Client: The target is an NAD(P)-dependent oxidoreductase from an unclassified Mesoplasma: MNKQVLVIGANGHLGQMVVQDLLQNNAKVVTLTRKPFKVTNTTDIVGDPKNYDDVKKAATEVDAIISTVGAGSIDELIAIATNVAKVAAEIKVPLIWSAGAGTLIQKDGTRLIDQPQSNFPAPLAAAIFGHAKVKDLFPTIDELNYVFVSPAFTLDLERPEHSFKLEVTDQVLYNKDDESIIGYLTQAKILVYLVDHYQDYLNKQITSVETD

The starting binder is a nanobody, numbered sequentially along its chain: QVQLQESGGGLVAAGGSLRLSCAASGNTFRLIIMGWYRQAPGKERELVASISSLGNTNYADSVKGRFTISRDNAKNTVYLAMASLKPEDTAVYYCAATDLDDGGIDEPTEEWFLYWGQGTQVTVSS

Backbone model:
Amino acid sequence: MNKQVLVIGANGHLGQMVVQDLLQNNAKVVTLTRKPFKVTNTTDIVGDPKNYDDVKKAATEVDAIISTVGAGSIDELIAIATNVAKVAAEIKVPLIWSAGAGTLIQKDGTRLIDQPQSNFPAPLAAAIFGHAKVKDLFPTIDELNYVFVSPAFTLDLERPEHSFKLEVTDQVLYNKDDESIIGYLTQAKILVYLVDHYQDYLNKQITSVETD
Amino acid sequence: QVQLQESGGGLVAAGGSLRLSCAASGNTFRLIIMGWYRQAPGKERELVASISSLGNTNYADSVKGRFTISRDNAKNTVYLAMASLKPEDTAVYYCAATDLDDGGIDEPTEEWFLYWGQGTQVTVSS
Repeated sequence: MNKQVLVIGANGHLGQMVVQDLLQNNAKVVTLTRKPFKVTNTTDIVGDPKNYDDVKKAATEVDAIISTVGAGSIDELIAIATNVAKVAAEIKVPLIWSAGAGTLIQKDGTRLIDQPQSNFPAPLAAAIFGHAKVKDLFPTIDELNYVFVSPAFTLDLERPEHSFKLEVTDQVLYNKDDESIIGYLTQAKILVYLVDHYQDYLNKQITSVETD
Repeated sequence: QVQLQESGGGLVAAGGSLRLSCAASGNTFRLIIMGWYRQAPGKERELVASISSLGNTNYADSVKGRFTISRDNAKNTVYLAMASLKPEDTAVYYCAATDLDDGGIDEPTEEWFLYWGQGTQVTVSS
């Protein structure tokens, strides 16, 4: 691809793999990280995504934003999502938001968000309930173009890159062995793929599973 | 459902050394962060050291230069090498771990650790 992409959350495990896949695809990569990001051939901006001006500065002249950001609380995640979404809408670029699976319907007809929030420690509540609130937030932001990307239920660091199924759905996807699993490398490839293909999934929730 | 099993605790003289181990079982994927907490009688539980699957480490100031954390990613096992032990190191040492994606968080709080071991006693005699 011949694009400049902002990655928020680049110091995380998924974020680092997104950056590597972008570089392999000849993208220009800008990162916004709270601590220095030491990867060659990236433009690293040290800042806080809870600060609107830091997000806006990092997003100067980008063609897309990928967020793999995590947060320690629901409030922190919402603050970050609000800033990132407003910047994306203002500069008219797609926001590819790596989310959680809390809103997906499991085989038994339930969702993780159907449980009391108090059952979860704060960082896990952010991953489950925070992303659910982000899903509700994004449609309220005028002119935002986004893709809300839920992973498979199991996200595995050790799995090599595999083929995958990607669907617009609110339901958990399962492979032939009745597993909802995806490797970090495959998930990163999906997020990078969306830079050039987001219009097929515009303003939708999508999810995935490995097929082989 | 992840289970953590500590080993290597015991009684040691001041200035001595000890090596703790903690093995994770009951999952098929690598844990993102593993670490050690300790709790002395009448005190709050505190971080001793943590290590990410990428090898990034954090240490409490009170143990820097004396303790070394390491991990074997293939075995989901974390180790704590303790040297130059002091009586104030006496505590129950707990293994802790998480598979929650870190999303670029630099210093996880105790709440990030979803799985905890039963603890192993370390006693340092004067």

Consultant: All structures and binding outcomes here are computed predictions, not measurements.

Client: In the binder's CDR2, L54 rests against the target's H13. Is predicted binding lower or higher after L54F?

Consultant: Neither; it is essentially the same. The ring keeps the H13 contact and also reaches the target's Q16, but the extra surface seems to add little. The starting design remains the best design so far.

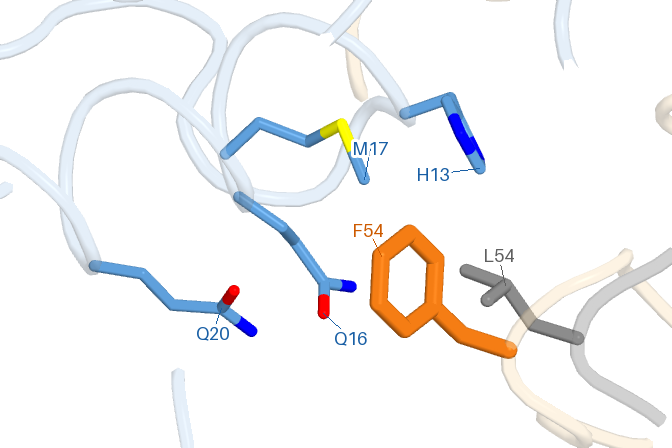
L54F is shown beside target H13, Q16 and M17, with the old side chain gray, the new one orange and the target's residues blue. Each close-up shows one of several predicted models, with close polar atoms joined by dashes; a bond that most other predictions lack is treated as absent in the text.

Client: L114, in the binder's CDR3, touches the target's L124. Should the L114I mutant bind worse than the best design so far?

Consultant: Yes, it is predicted to bind worse, so leucine stays. Isoleucine meets the target's P121 instead of L124. It is similarly hydrophobic but branches closer to the backbone, which suggests that shape matters here.

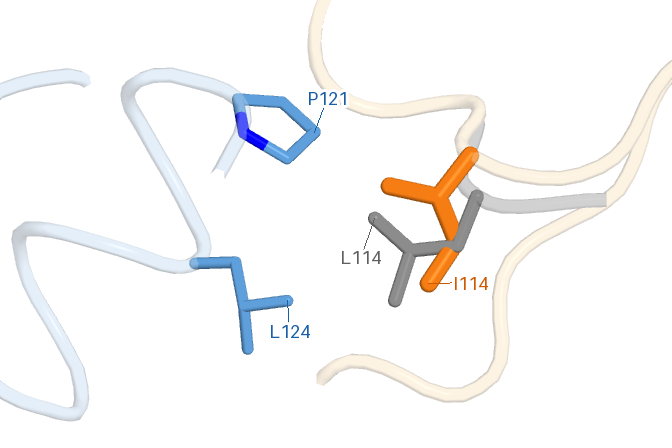
L114I is shown with target P121 and L124.

Client: The backbone of CDR3's G103 hydrogen-bonds to that of the target's G70. Does G103S give the target a stronger partner?

Consultant: No, a weaker one is predicted, and glycine stays. Serine keeps the bond and leans on G70. Elsewhere, binder D102 gains contact with target H13, while binder F29 loses target D156. Adding a side chain may disturb how the loop sits.

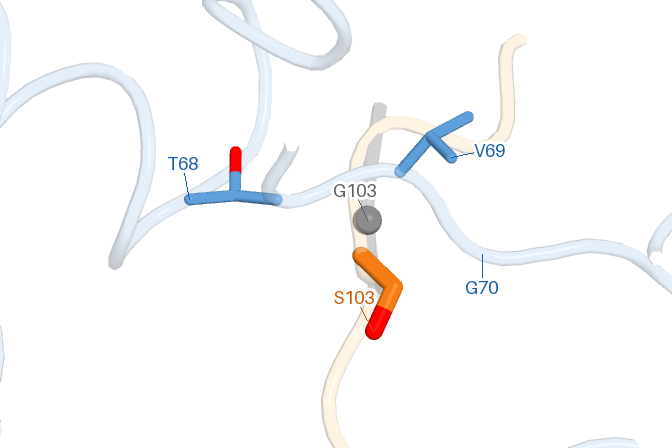
G103S is shown with target T68, V69 and G70.

Client: D106 in CDR3 lies against the target's K35. What is the impact of D106E on binding strength?

Consultant: Predicted strength is essentially unaffected, so the replacement is not kept. The longer acid retains K35 and hydrogen-bonds to the target's N11. Binder D102 and E107 also gain contacts with target H13 and K35, respectively. These additions bring no evident benefit, perhaps because polar contacts must compete with water.

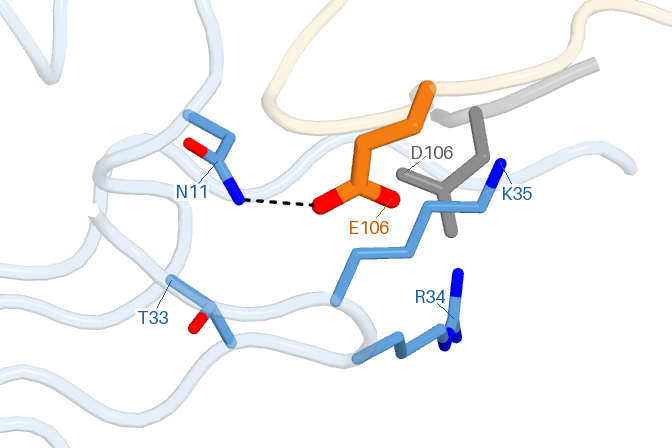
D106E is shown with target N11, R34 and K35.

Client: T28 in the binder's CDR1 has no consistent contact with the target. How would you characterise the binding outcome of T28I?

Consultant: Essentially unchanged binding is predicted, and threonine stays. Isoleucine finds no lasting partner either, so the position probably lies too far from the target for added hydrophobicity to count.

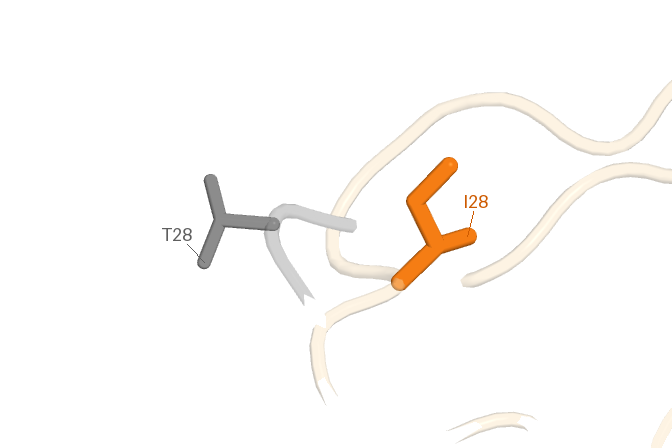
T28I is shown with the old binder laid onto the new pose and no target residue near enough to draw.

Client: CDR3's L100 sits against the target's P123 and L124. What is the effect of L100F on binding?

Consultant: Very unfavourable: modelled binding suffers greatly, and leucine is retained. Phenylalanine touches the same helical residues plus the target's A127. Binder L114 gains target P121, but binder I105 loses target G70. The rigid ring may be too bulky to fit without displacing its neighbours in the loop.

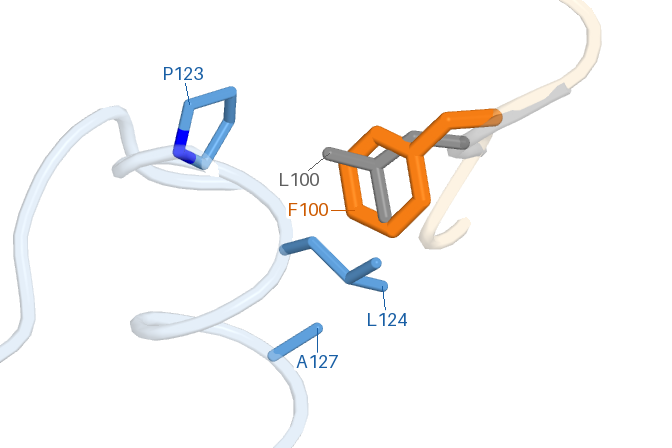
L100F is shown with target P123, L124 and A127.

Client: Back at binder G103, with its backbone bond to target G70, is binding lower or higher after G103F?

Consultant: Lower, by prediction, so the mutant is set aside. The bond disappears, the ring lies against the target's L124 and A127, and the binder shifts position. Target H13 trades its contacts with binder I32 and S53 for binder S52, while S53 bonds to target E158. The original arrangement apparently cannot accommodate the ring.

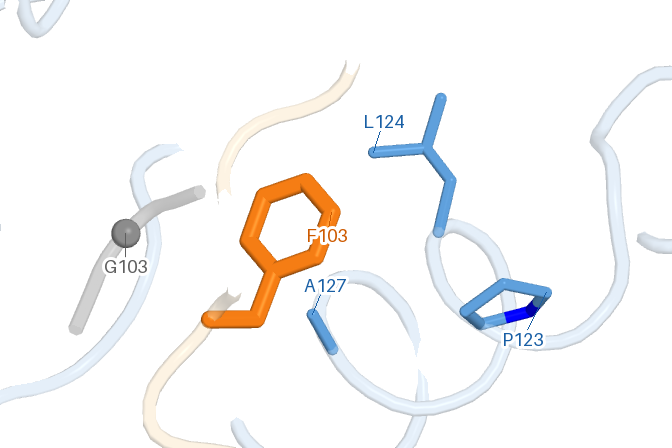
G103F is shown with target P123, L124 and A127, with the old binder laid onto the new pose.

Client: The binder's neighbouring G104 only grazes the target's G9, N11 and G12. Should G104N bind worse than the best design so far?

Consultant: No, it is expected to bind about the same, and it is not adopted. Asparagine brushes target N11, G12 and K35. The binder loses contacts, including G103's bond to target G70, while its D101 and L114 gain target G12 and P121, respectively. The gains may offset the losses.

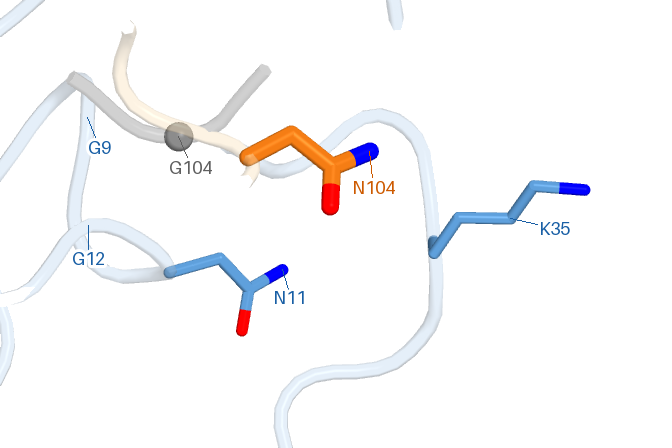
G104N is shown with target G9, N11, G12 and K35.

Client: R30 in CDR1 touches the target's L157 and forms a salt bridge with its E158. Does R30T make a stronger partner?

Consultant: No, the prediction is a weaker one, so arginine stays. Threonine still touches both residues, but a hydrogen bond takes the place of the salt bridge. Losing the positive charge beside an acidic stretch of the target is the likely cost.

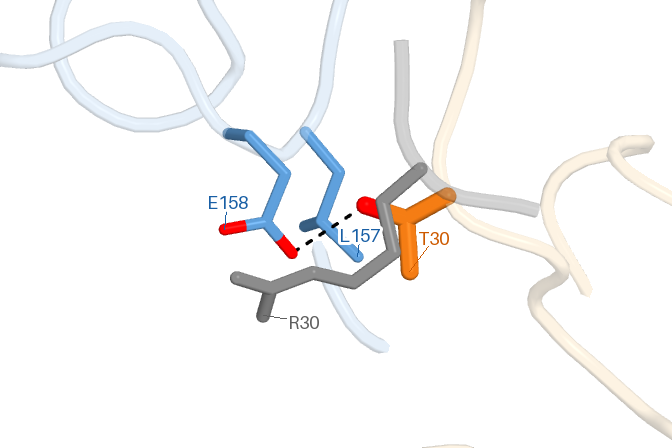
R30T is shown with target L157 and E158.

Client: I105 in CDR3 rests on the target's G70 and A71. How does I105L affect binding strength?

Consultant: Computed strength is about the same, and isoleucine is retained. Leucine holds on to A71 but not G70, while binder L114 picks up target P121. This part of the target loop seems to accept either aliphatic shape.

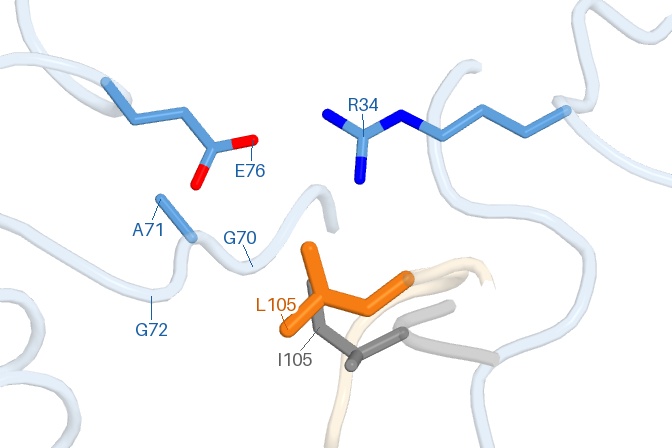
I105L is shown with target G70, A71 and G72.

Client: S53 in CDR2 hydrogen-bonds to the target's H13. What is the binding outcome of S53K?

Consultant: Severely impaired binding is predicted, so serine stays. Lysine gives up H13 to reach the target's L157 and form a salt bridge with its E158. Meanwhile, binder I32 loses L157 and binder I105 loses target G70. The new charge pair probably cannot repay the lost hydrogen bond and disturbed packing.

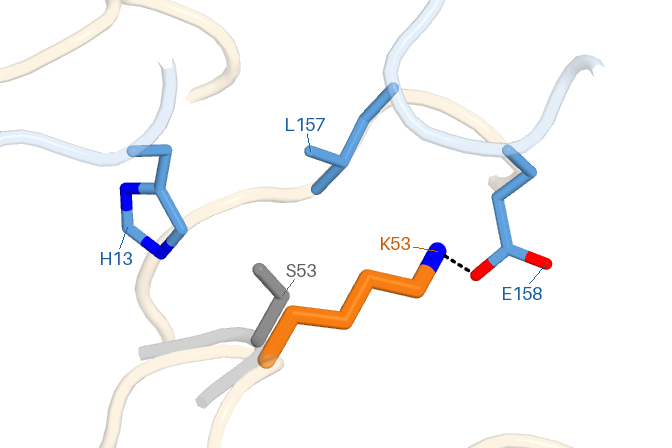
S53K is shown with target H13, L157 and E158.

Client: G103N replaces the binder glycine whose backbone pairs with target G70. How would you characterise its effect?

Consultant: Strongly unfavourable: predicted binding falls sharply, and the replacement is dropped. The backbone bond survives, but binder F29 and I32 lose target D156 and H13, respectively, despite gains elsewhere. As with serine, keeping the bond is not enough. The loop may depend on glycine's small size or backbone freedom.

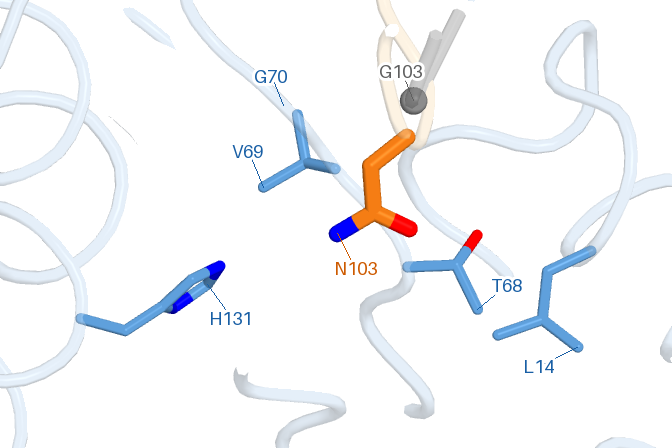
G103N is shown with target T68, V69, G70 and H131.

Client: D101 in CDR3 touches the target's Y184 and hydrogen-bonds to it. Is binding lower or higher after D101L?

Consultant: Far lower in the prediction, so aspartate stays. The mutant cannot be placed reliably on the target, leaving no new contacts to interpret. Leucine's side chain cannot hydrogen-bond, so it plausibly removes a polar anchor.

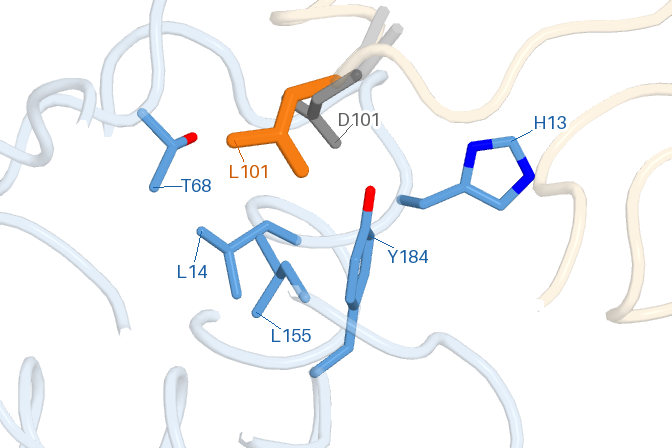
D101L is shown with target H13, L14 and Y184.

Client: W112 in CDR3 contacts both G72 and P123 of the target. Should W112Y bind worse than the best design so far?

Consultant: Yes, worse binding is expected, and tryptophan is kept. Tyrosine only skims P123, and binder E111 loses its own contact with that proline. The larger ring system is probably needed to span the gap between the target's loop and helix.

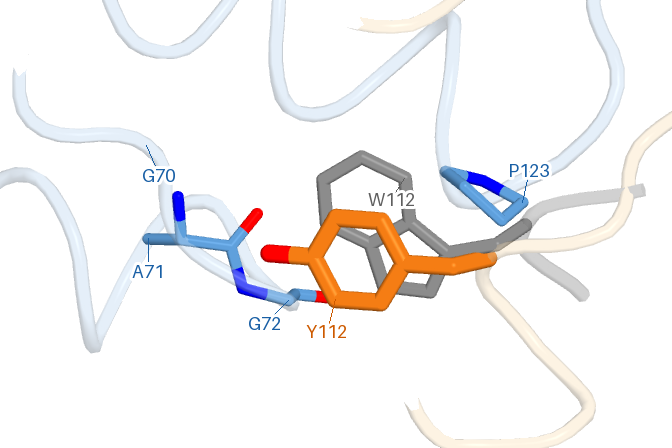
W112Y is shown with target A71, G72 and P123.

Client: D102 in CDR3 touches the target's G12 and hydrogen-bonds to its H13, at both backbone and side chain. Does D102N give the target a stronger partner?

Consultant: Yes, a stronger one is predicted, and this mutant becomes the best design so far. Asparagine makes only glancing contact with target N11, G12, H13 and G70, while binder D106 gains a hydrogen bond to the backbone of target K35. The local contacts do not explain the gain. One possibility is that shedding a charge makes this acidic binder loop easier to bury.

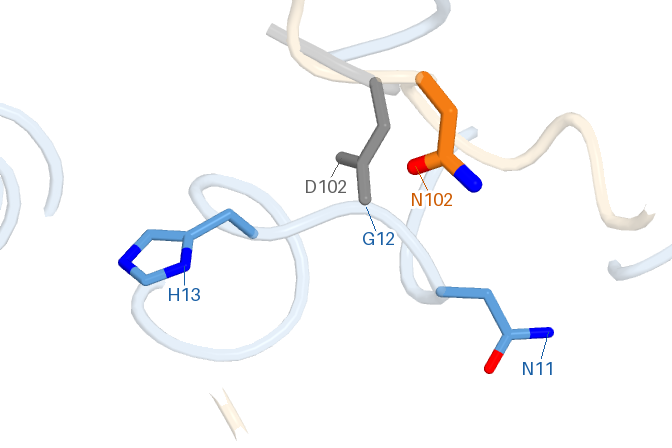
D102N is shown with target N11, G12 and H13.

Client: F29 in CDR1 lies against the target's T154 and D156. With D102N in place, what is the impact of F29S?

Consultant: Predicted binding strength increases, so F29S joins D102N in the best design so far. Serine hydrogen-bonds to target D156, pairs backbone to backbone with target L157 and touches target E158. Binder R30 now reaches T154. The small polar residue probably lets CDR1 approach the end of this target strand closely enough to bond.

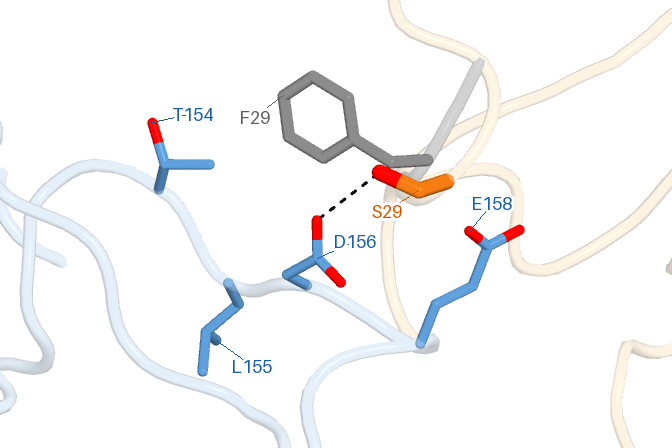
F29S is shown with target T154, D156 and E158.

Client: In that design, CDR3's E111 touches the target's P123. What binding outcome follows from E111M?

Consultant: Impaired binding is predicted, so glutamate stays. Methionine spreads across target P121, A122 and P123, but binder L114 loses target L124. That contact also disappears with L114I, which suggests it may be worth more than the added hydrophobic surface.

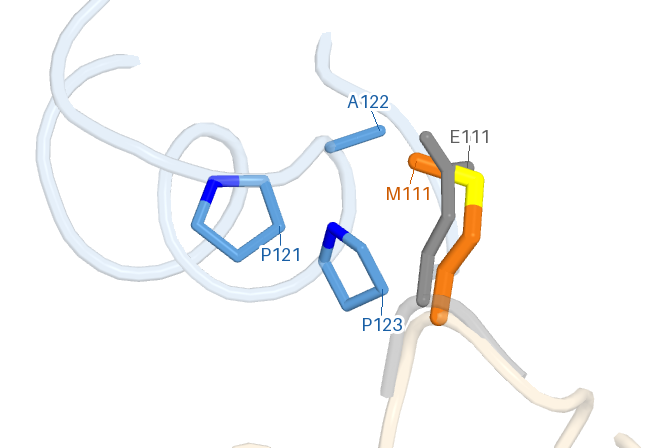
E111M is shown with target P121, A122 and P123.

Client: Binder G103 still bonds to the backbone of target G70 in the best design so far. What is the effect of G103Y?

Consultant: Very unfavourable: computed binding suffers heavily, and glycine is retained. Tyrosine lies against the target's V69 and G70 without the backbone bond. Serine, asparagine, phenylalanine and tyrosine all lower predicted binding, though not in order of size, so the position probably needs glycine's flexibility or its lack of a side chain.

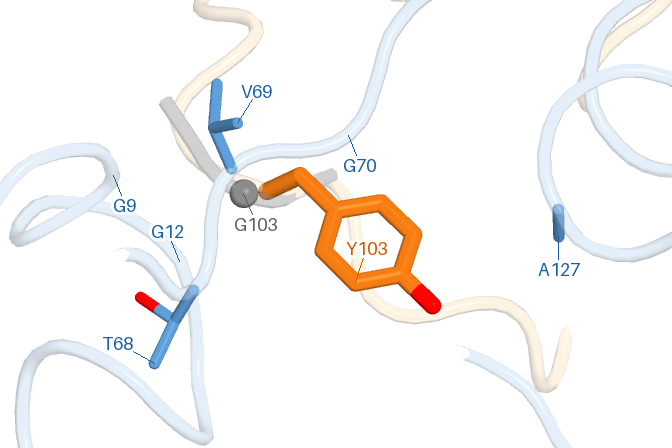
G103Y is shown with target T68, V69 and G70.

Client: Which design is best overall?

Consultant: The one carrying F29S and D102N, which is predicted to bind far better than the start and has a confidently modelled interface: QVQLQESGGGLVAAGGSLRLSCAASGNTSRLIIMGWYRQAPGKERELVASISSLGNTNYADSVKGRFTISRDNAKNTVYLAMASLKPEDTAVYYCAATDLDNGGIDEPTEEWFLYWGQGTQVTVSS

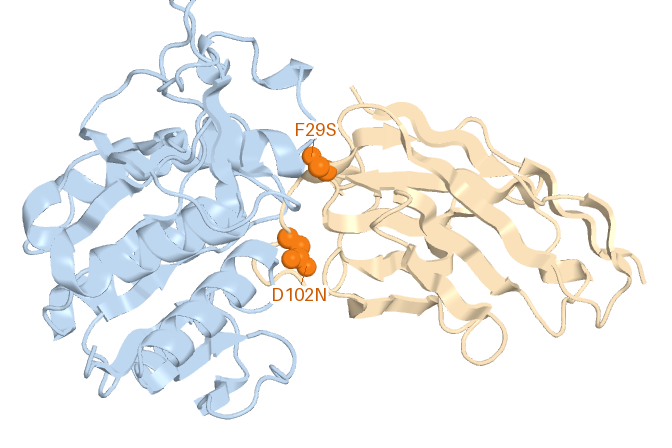
The whole final complex is shown with the target pale blue, the binder pale orange and the side chains changed by F29S and D102N as orange spheres.

Client: What does this target want from a binder?

Consultant: In the binder's CDR3, the predictions favour aspartate at 101, neutral asparagine at 102 and glycine at 103. In the final design, D101 hydrogen-bonds to the backbone of target H13 and L14, and G103 to that of target G70. Around the target's P123 and L124, they favour leucines at binder positions 100 and 114, glutamate at 111 and tryptophan at 112.

In the other binder loops, they favour serine at 29 to bond with target D156 and L157, and serine at 53 to bond with target H13. Arginine is preferred to threonine at 30, though that comparison comes from the starting design, and in the final one it lies against target T154 instead of E158.

Binder positions 28, 54, 104, 105 and 106 tolerate the replacements tried, without predicted gain. The predictions argue against a side chain at 103, leucine at 101, an aromatic ring at 100, lysine at 53, a smaller ring at 112, and replacements at 111 or 114 that give up the contact with target L124. Extra contacts alone are a poor guide here, since several mutants add them and are still predicted to bind worse.